# Tuning a minibinder against S23 ribosomal protein

The target is the S23 ribosomal protein from candidate phyla bacteria.

Target sequence: MFDFEQFPVYQKSEHYYAQALKILSNPKIDKNLKDQLKRASLSIVLNIAEGAGKYAKNDKKNFYVISKGSVNECVAILRILKIEGLIAEESFKVCYDLLLEIAKMLSGLINSMIQGDNRK

Starting binder, 93 residues: MEKIRRLLRKYKELLEEVEEFLEEVEEEGVEIDEEEKHQIDNIYEQYDQAVYYLEDSLDDEKGERIYYEYKKLLVKIKEHLEELKEEIKRRRR

Modelled complex:
């Protein structure tokens, strides 16, 4: 098992991705919006994994920052889908809570890259 | 809330264990290669993320779920540290 597979933020990002796929199965959602949500959701997962594999802390931070940006993008798209009546309130709440937790965890990782430069 | 505070103390004990090991390695003159440094950095990274998140969650109703998630993580980090210690000790000759 790779190191990043044990990270709570990685596991939670996969959990979110699984929830996003359920939403993407709705045929009433515009194809372009589906593609945007899928790309943003996958970007969260892949940038966590890539950041974990980098040796330089600044490189790690950059990938975690990109992942956090993708969290915001997912939230924005999900809010649009809610406005359009294309996702249930319960589904929105589940995804939103997961994304909020992921964002908090990413903030911790980003902060670690800034503070950890002073450790031996 | 009480469980999370105890878990935070256990994470801090893990950090002390890592630092004691690194001091021991330095005193013995054993060099740590780049892959081993990367693995040690990953342990610090997981420690920092865990402490950051647990401190932010002290007043959260979700404390029971968070506690078990991070207790499980602590066990896995300790297992990883032990494997790394064994690897470094094998190579020191």
């Amino acid at each position: 098992m790779f190191d990043f597979e044990q990270f709570p933020v990685y596991q939670k990002s996969e959990h979110y991705y699984a929830q996003a796929l359920k939403i993407l199965s709705n045929p009433k959602i515009d194809k372009n919006l589906k593609d945007q949500l899928k790309r943003a959701s996958l970007s969260i997962v892949l940038n966590i994994a890539e950041g974990a594999g980098k040796y330089a802390k600044n490189d790690k931070k950059n990938f975690y920052v990109i992942s956090k940006g993708s969290v915001n993008e997912c939230v924005a798209i999900l809010r649009i889908l809610k406005i359009e009546g294309l996702i249930a309130e319960e589904s929105f709440k589940v995804c939103y809570d997961l994304l909020l937790e992921i964002a908090k965890m990413l903030s911790g990782l980003i902060n670690s890259m800034i503070q950890g430069d002073n450790r031996k | 809330m009480e469980k999370i505070r105890r878990l935070l103390r256990k994470y801090k004990e893990l950090l002390e264990e890592v630092e004691e090991f690194l001091e021991e390695v330095e005193e013995e003159g054993v060099e740590i290669d780049e892959e081993e440094k990367h693995q040690i950095d990953n342990i610090y990274e997981q420690y920092d993320q865990a402490v950051y998140y647990l401190e932010d969650s002290l007043d959260d109703e979700k404390g029971e779920r968070i506690y078990y998630e991070y207790k499980k993580l602590l066990v896995k980090i300790k297992e990883h540290l032990e494997e790394l210690k064994e690897e470094i000790k094998r190579r020191r000759r």

Every structure and binding outcome described here is a computational prediction, and none has been measured.

## Along the binder's second and third helices

Is E34D+E69H an upgrade over the starting design? No, it's a predicted downgrade. Binder position 34, on helix 2, keeps its negative charge on a shorter side chain, while position 69, on helix 3, loses its charge. Neither design settles into a reliable position on the target, so contacts can't explain the difference. The starting sequence remains the template, the best design so far and the base for the next change.

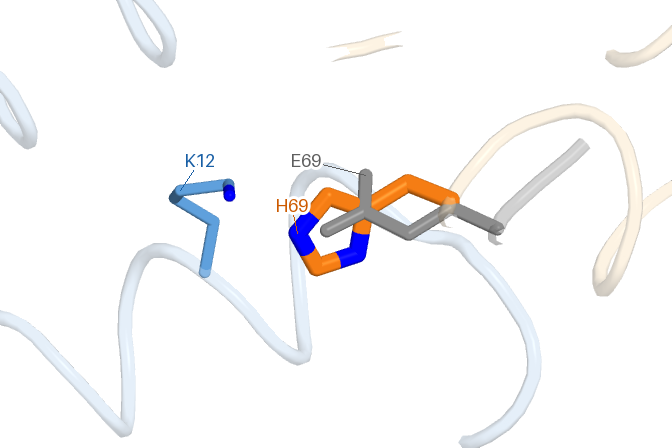
E69H is shown with the target's K12, with the old side chain in gray, the new one in orange and target residues in blue. In every panel, a dashed line is a polar contact in that particular model; only those that persist from model to model count as bonds in the text.

Does the Y53H variant bind the target more tightly than the template? No, predicted binding is weaker. Histidine gives this helix 2 position a smaller, more polar ring with less surface to bury. That may matter, but with the docking uncertain before and after, it is only a guess. The tyrosine stays.

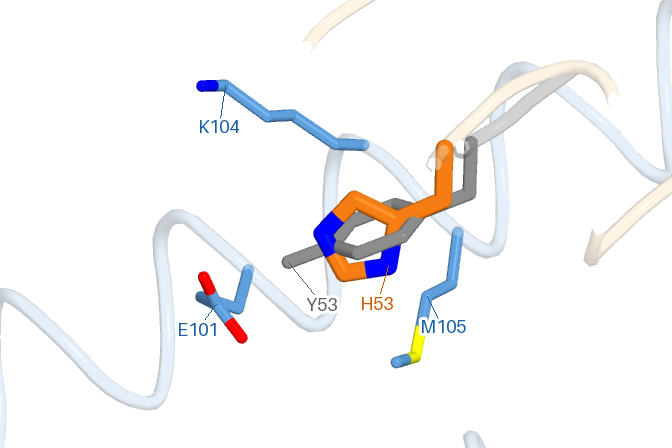
Y53H is shown with the target's E101, K104 and M105.

Is H38M+D56E an upgrade? No, the model makes it a downgrade. Both changes are on helix 2: a ring that can form hydrogen bonds becomes a flexible, nonpolar chain, and an acid grows by one carbon. There is still no dependable binding mode to interpret, and both changes are dropped.

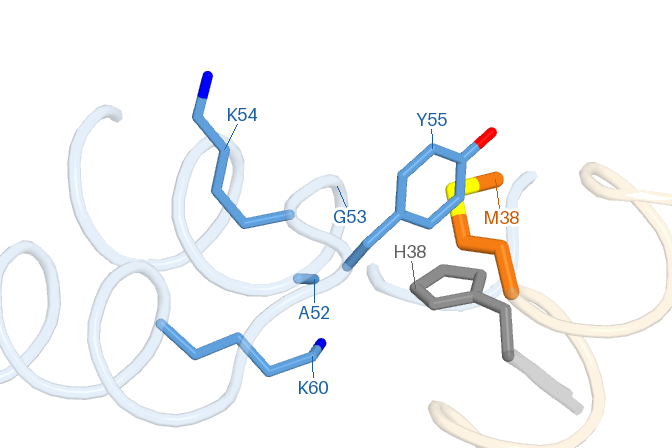
H38M is shown with the target's A52, G53, K54, Y55 and K60.

Does Q46G give tighter, looser or the same binding? Looser, by prediction. Glycine removes a side chain from the middle of helix 2 and tends to destabilize helices. Either effect could be responsible, since the model places neither version with confidence. The template keeps Q46.

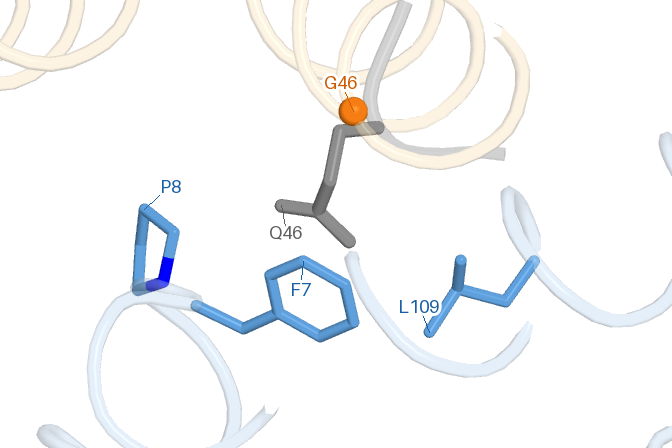
Q46G is shown with the target's F7, P8 and L109.

Does H80K make the binder–target association less stable? No, the modelled association becomes more stable, and a well-defined complex appears for the first time. The new lysine on helix 3 forms a salt bridge with the target's D3. Histidine is shorter and mostly neutral, so the added reach and positive charge plausibly help fix the binder in place. H80K joins the template.

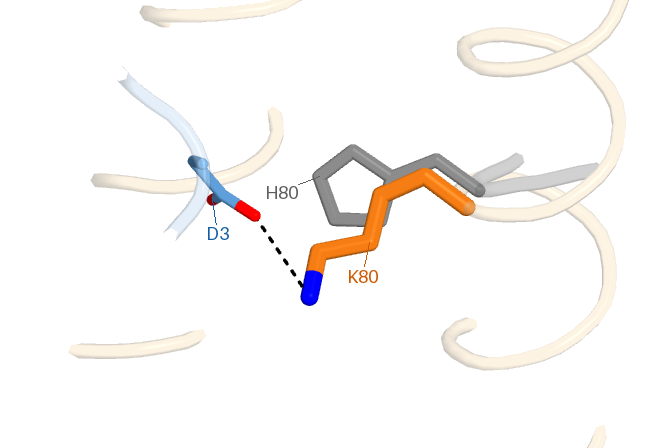
H80K is shown with the target's D3.

## The middle of helix 2 and its neighbors

Is Q46V+D48S an upgrade over this template? No, it's a computed downgrade. In the template, the binder's Q46 rests against the target's F7, while the binder's D48 hydrogen-bonds to S112 and pairs with R119. Serine cannot form that salt bridge, and branched valine suits a helix less well than glutamine. The binding mode becomes uncertain again, and either change could be the cause. Neither is kept.

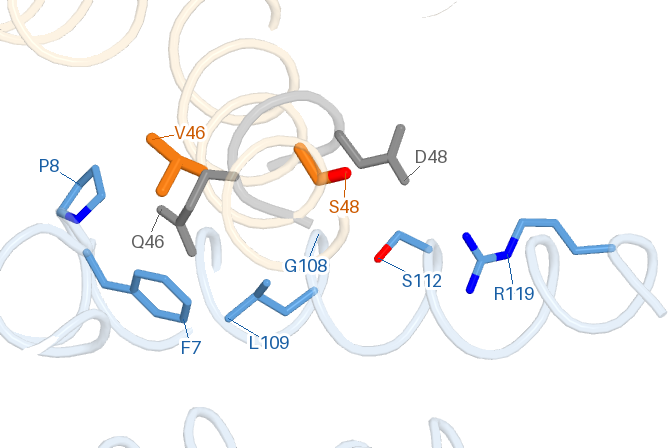
Q46V+D48S is shown with the target's F7, P8, G108, L109, S112 and R119.

Does the Q46G+Y52A variant bind more tightly than the template? No, binding is expected to be weaker. The changes strip away two helix 2 side chains, one touching the target's F7 and the other lying over its G108, and the model can no longer place the binder reliably. Q46G was unfavorable alone, which makes it a suspect, but this design can't separate the two. The template stands.

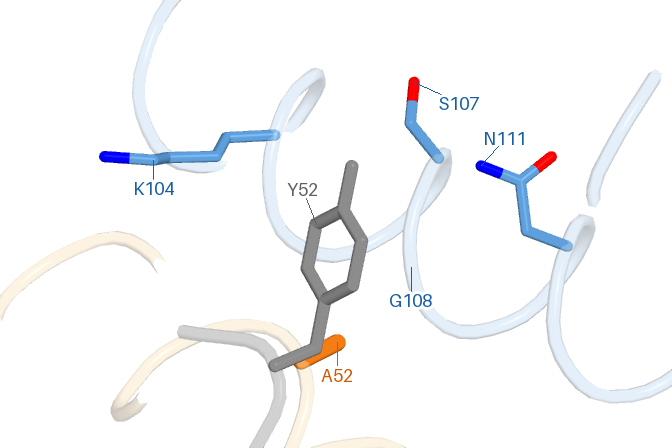
Y52A is shown with the target's K104, S107, G108 and N111.

Is N42R+L73M an upgrade? No, a downgrade in the prediction. The binder's N42, on helix 2, hydrogen-bonds to the target's K60, and its L73, on helix 3, leans on the target's P8. Arginine would put a positive charge near that lysine, which may be the problem, though the more flexible methionine could also contribute. No clear docking survives, and the pair is discarded.

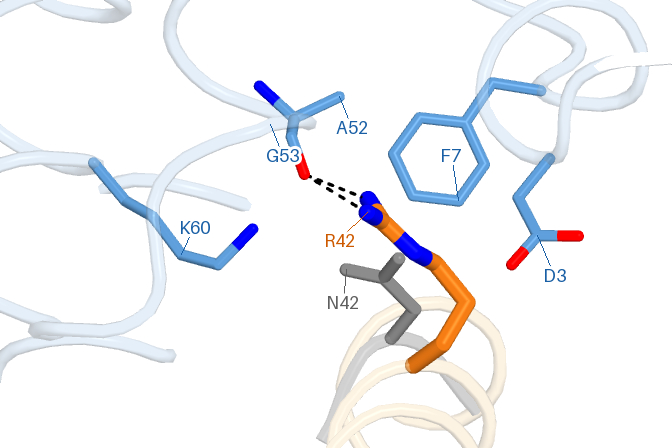
N42R is shown with the target's D3, F7, A52, G53 and K60.

What is the verdict on Y52R+R65A: tighter, looser or the same? Much looser, according to the model, which loses the defined complex. The binder's R65, on helix 3, sits uncomfortably near the target's K12 but forms a salt bridge with its E101. Alanine removes both the repulsion and the attraction. Meanwhile, arginine replaces the ring over the target's G108 with a long, charged chain. Either could account for the drop, and both are left behind.

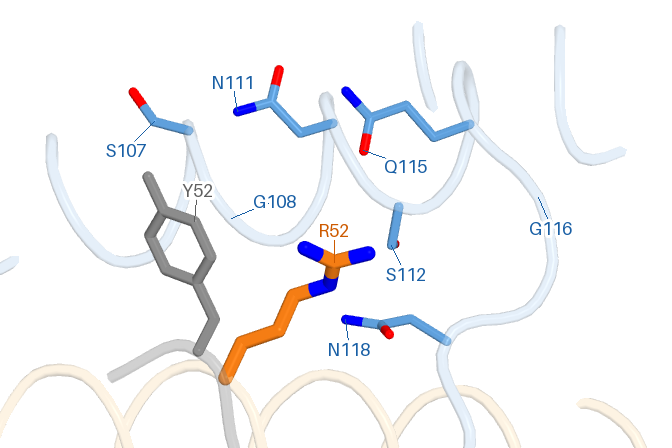
Y52R is shown with the target's S107, G108, N111, S112 and Q115.

Does E45D+E69S make the association less stable? Yes, it is predicted to become less stable, and the binder's placement turns uncertain. The binder's E45, on helix 2, pairs with the target's K60, hydrogen-bonds to Y64 and lies against L109 and M113. Aspartate keeps the charge but may lack the reach. On helix 3, serine gives up the salt bridge from E69 to the target's K12. The two effects can't be untangled, and both glutamates stay.

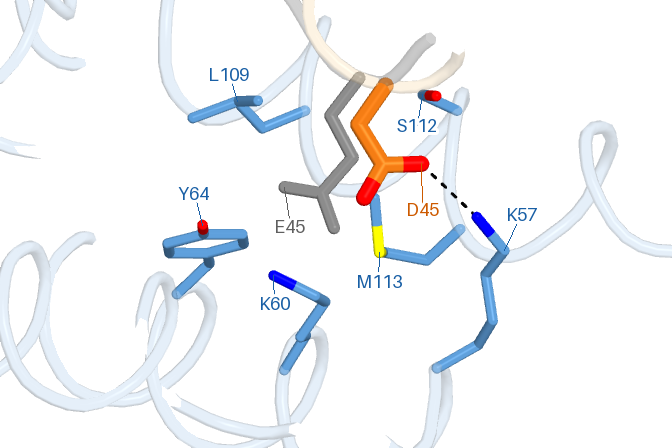
E45D is shown with the target's K60, Y64, L109 and M113.

## Facing the target's Q6, F7, P8 and M105

Is Q49M+L73F an upgrade over the template? Yes, it's a predicted upgrade. On helix 2, Q49 touched the target's M105 and L109, and methionine keeps those contacts while also reaching P8 and G108. On helix 3, phenylalanine extends the leucine's contact with the target's P8 across Q6 and F7. Both changes appear to cover this largely nonpolar surface better, though neither is tested alone.

New hydrogen bonds also form elsewhere: from the binder's H38 and N42 to the target backbone at K54 and A52, respectively, and from the binder's Y53 to the target's E101. Both changes enter the template.

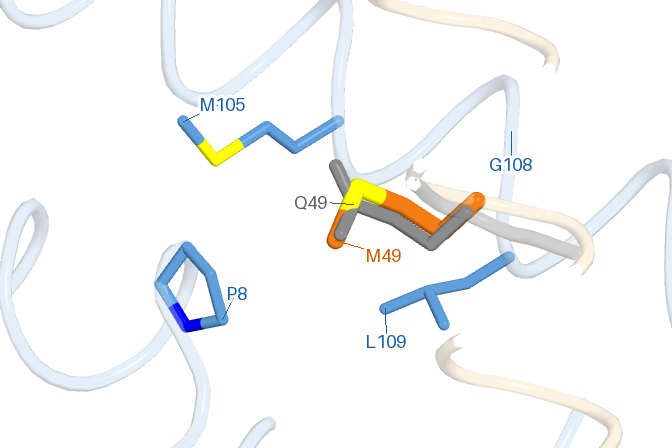
Q49M is shown with the target's P8, M105, G108 and L109.

Does the K76W variant bind more tightly than the template? Yes, it is computed to bind more tightly. The lysine on helix 3 touched only the target's Q6, whereas tryptophan spreads across D3, Q6 and F7. Sitting one turn from the binder's F73, its broad ring probably enlarges the same buried patch. W76 is carried forward.

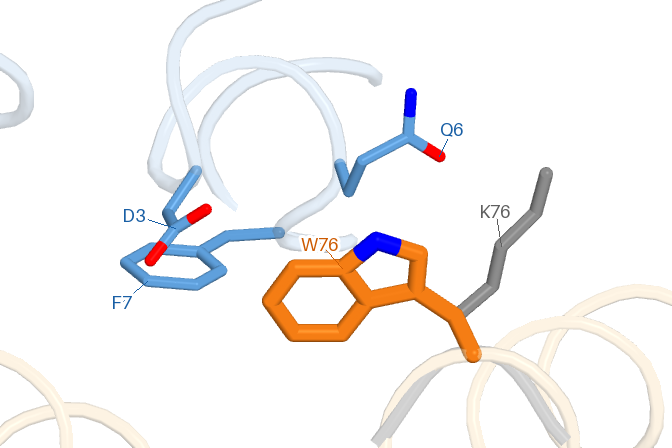
K76W is shown with the target's D3, Q6 and F7.

Is M49W an upgrade? No, the prediction is a large downgrade. Tryptophan still touches the target's M105 and G108, and adds a hydrogen bond to the M105 backbone, but it loses P8 and L109. Its helix 2 neighbors suffer too: E45 no longer nestles against the target's Y64, D48 loses its hydrogen bond to S112, and Y52 leaves S107. The rigid ring seems too bulky for a site that flexible methionine fits, so M49 stays.

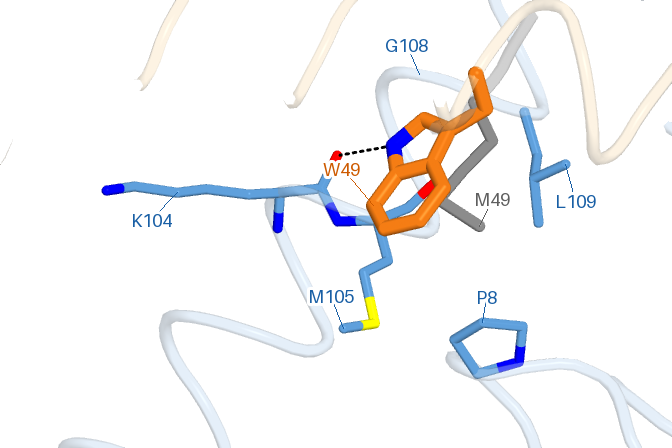
M49W is shown with the target's P8, K104, M105, G108 and L109.

## Around the rim and along helix 3

Does D33T+Y52A give tighter, looser or the same binding? Tighter, in the model. Binder position 33 lies in a loop and makes no lasting contact with the target as either residue. Alanine at 52 gives up the tyrosine's contacts with the target's S107 and G108, so the contacts don't explain the gain. The ring is evidently dispensable in this template, which fits the suspicion that glycine hurt the earlier Q46G+Y52A design. Both changes are adopted, with the credit undivided.

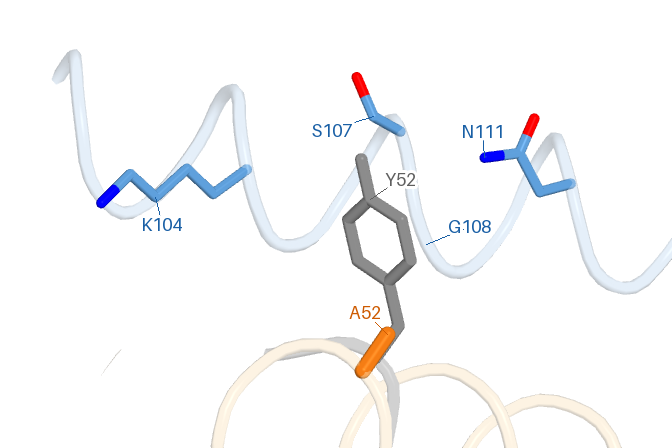
Y52A is shown with the target's K104, S107, G108 and N111.

Does F73E+K80L make the association less stable? Yes, the computed association is far less stable. Glutamate at 73 retains contact with the target's P8 but loses Q6 and F7, putting a charge where an aromatic ring lay. Leucine at 80 cannot form the salt bridge and only grazes the target's D3.

On helix 2, H38 and N42 lose their hydrogen bonds to the target backbone, and M49 leaves the target's G108. The binder's K62 and Y70 gain contacts with the target's E101 and M105, respectively, but these apparently don't compensate. Both changes are rejected.

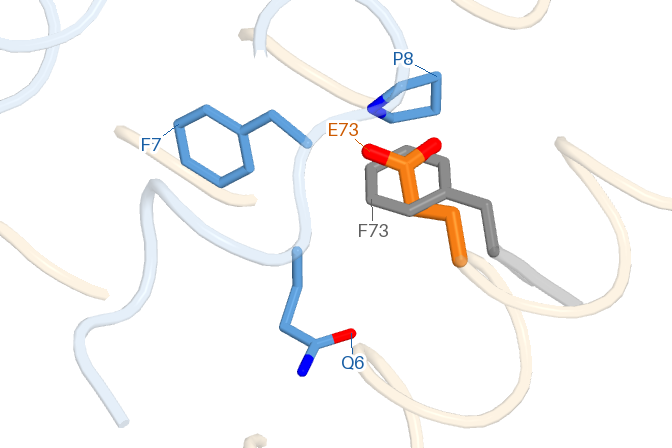
F73E is shown with the target's Q6, F7 and P8.

Is N42T+E79R an upgrade over the template? No, it's predicted to be a sideways move. Threonine at 42 still touches the target's F7 but loses the hydrogen bonds to K60 and the A52 backbone. The binder's H38 also loses its contacts with the target's G53 and K54, and E45 lies less snugly against Y64. Position 79, on helix 3, has no persistent partner either way. The contacts don't explain why these losses cost so little, and the template is unchanged.

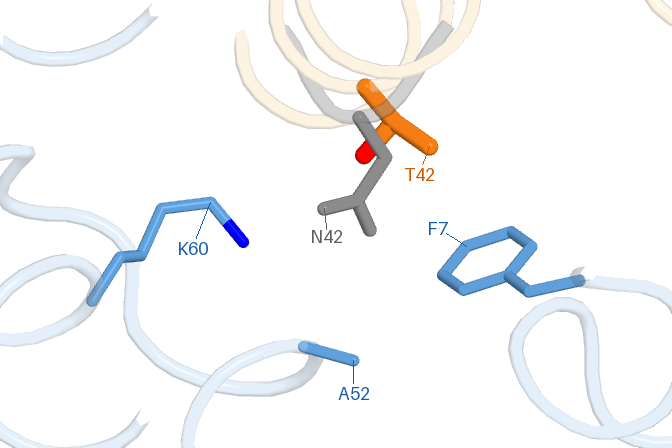
N42T is shown with the target's F7, A52 and K60.

## What the target wants from a binder

The best design carries D33T+Q49M+Y52A+L73F+K76W+H80K. It is predicted to bind far better than the start, with a confidently modelled interface.

Final sequence: MEKIRRLLRKYKELLEEVEEFLEEVEEEGVEITEEEKHQIDNIYEQYDMAVAYLEDSLDDEKGERIYYEYKKFLVWIKEKLEELKEEIKRRRR

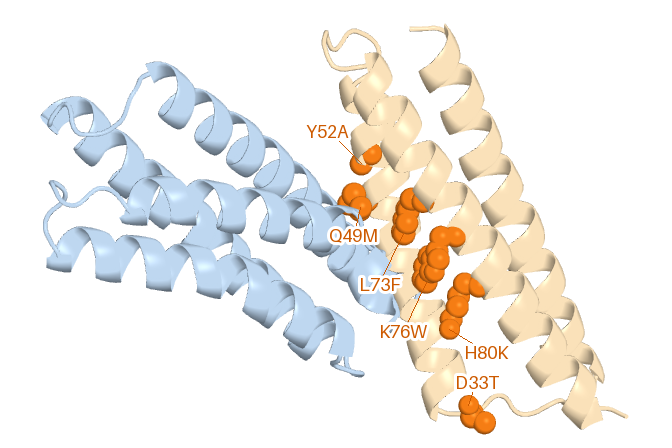
The final complex is shown with the target in pale blue, the binder in pale orange and the side chains that differ from the start as orange spheres.

The predictions favor a flexible, nonpolar side chain at binder position 49, fitted among the target's P8, M105, G108 and L109. They also favor aromatic rings at 73 and 76 over the target's Q6 and F7, and a lysine at 80 to meet its D3.

Around this core, the favored design keeps complementary polar partners. The binder's E45 meets the target's K60 and Y64, D48 meets S112, R65 meets E101 and E69 meets K12. These positions were changed only in pairs, so their individual worth is uncertain. The binder's Q46, against the target's F7, and Y53, beside its E101, K104 and M105, each fared better than a smaller replacement in the starting design. Position 52 can be small, and the hydrogen bonds from 42 appear negotiable.

The predictions argue against tryptophan at 49, glycine at 46, and giving up the ring at 73 together with the charge at 80. Bulk is best matched to its site: tryptophan is favored at 76, where it can spread over the target's N-terminal residues, and strongly disfavored at 49, where it appears to crowd the interface.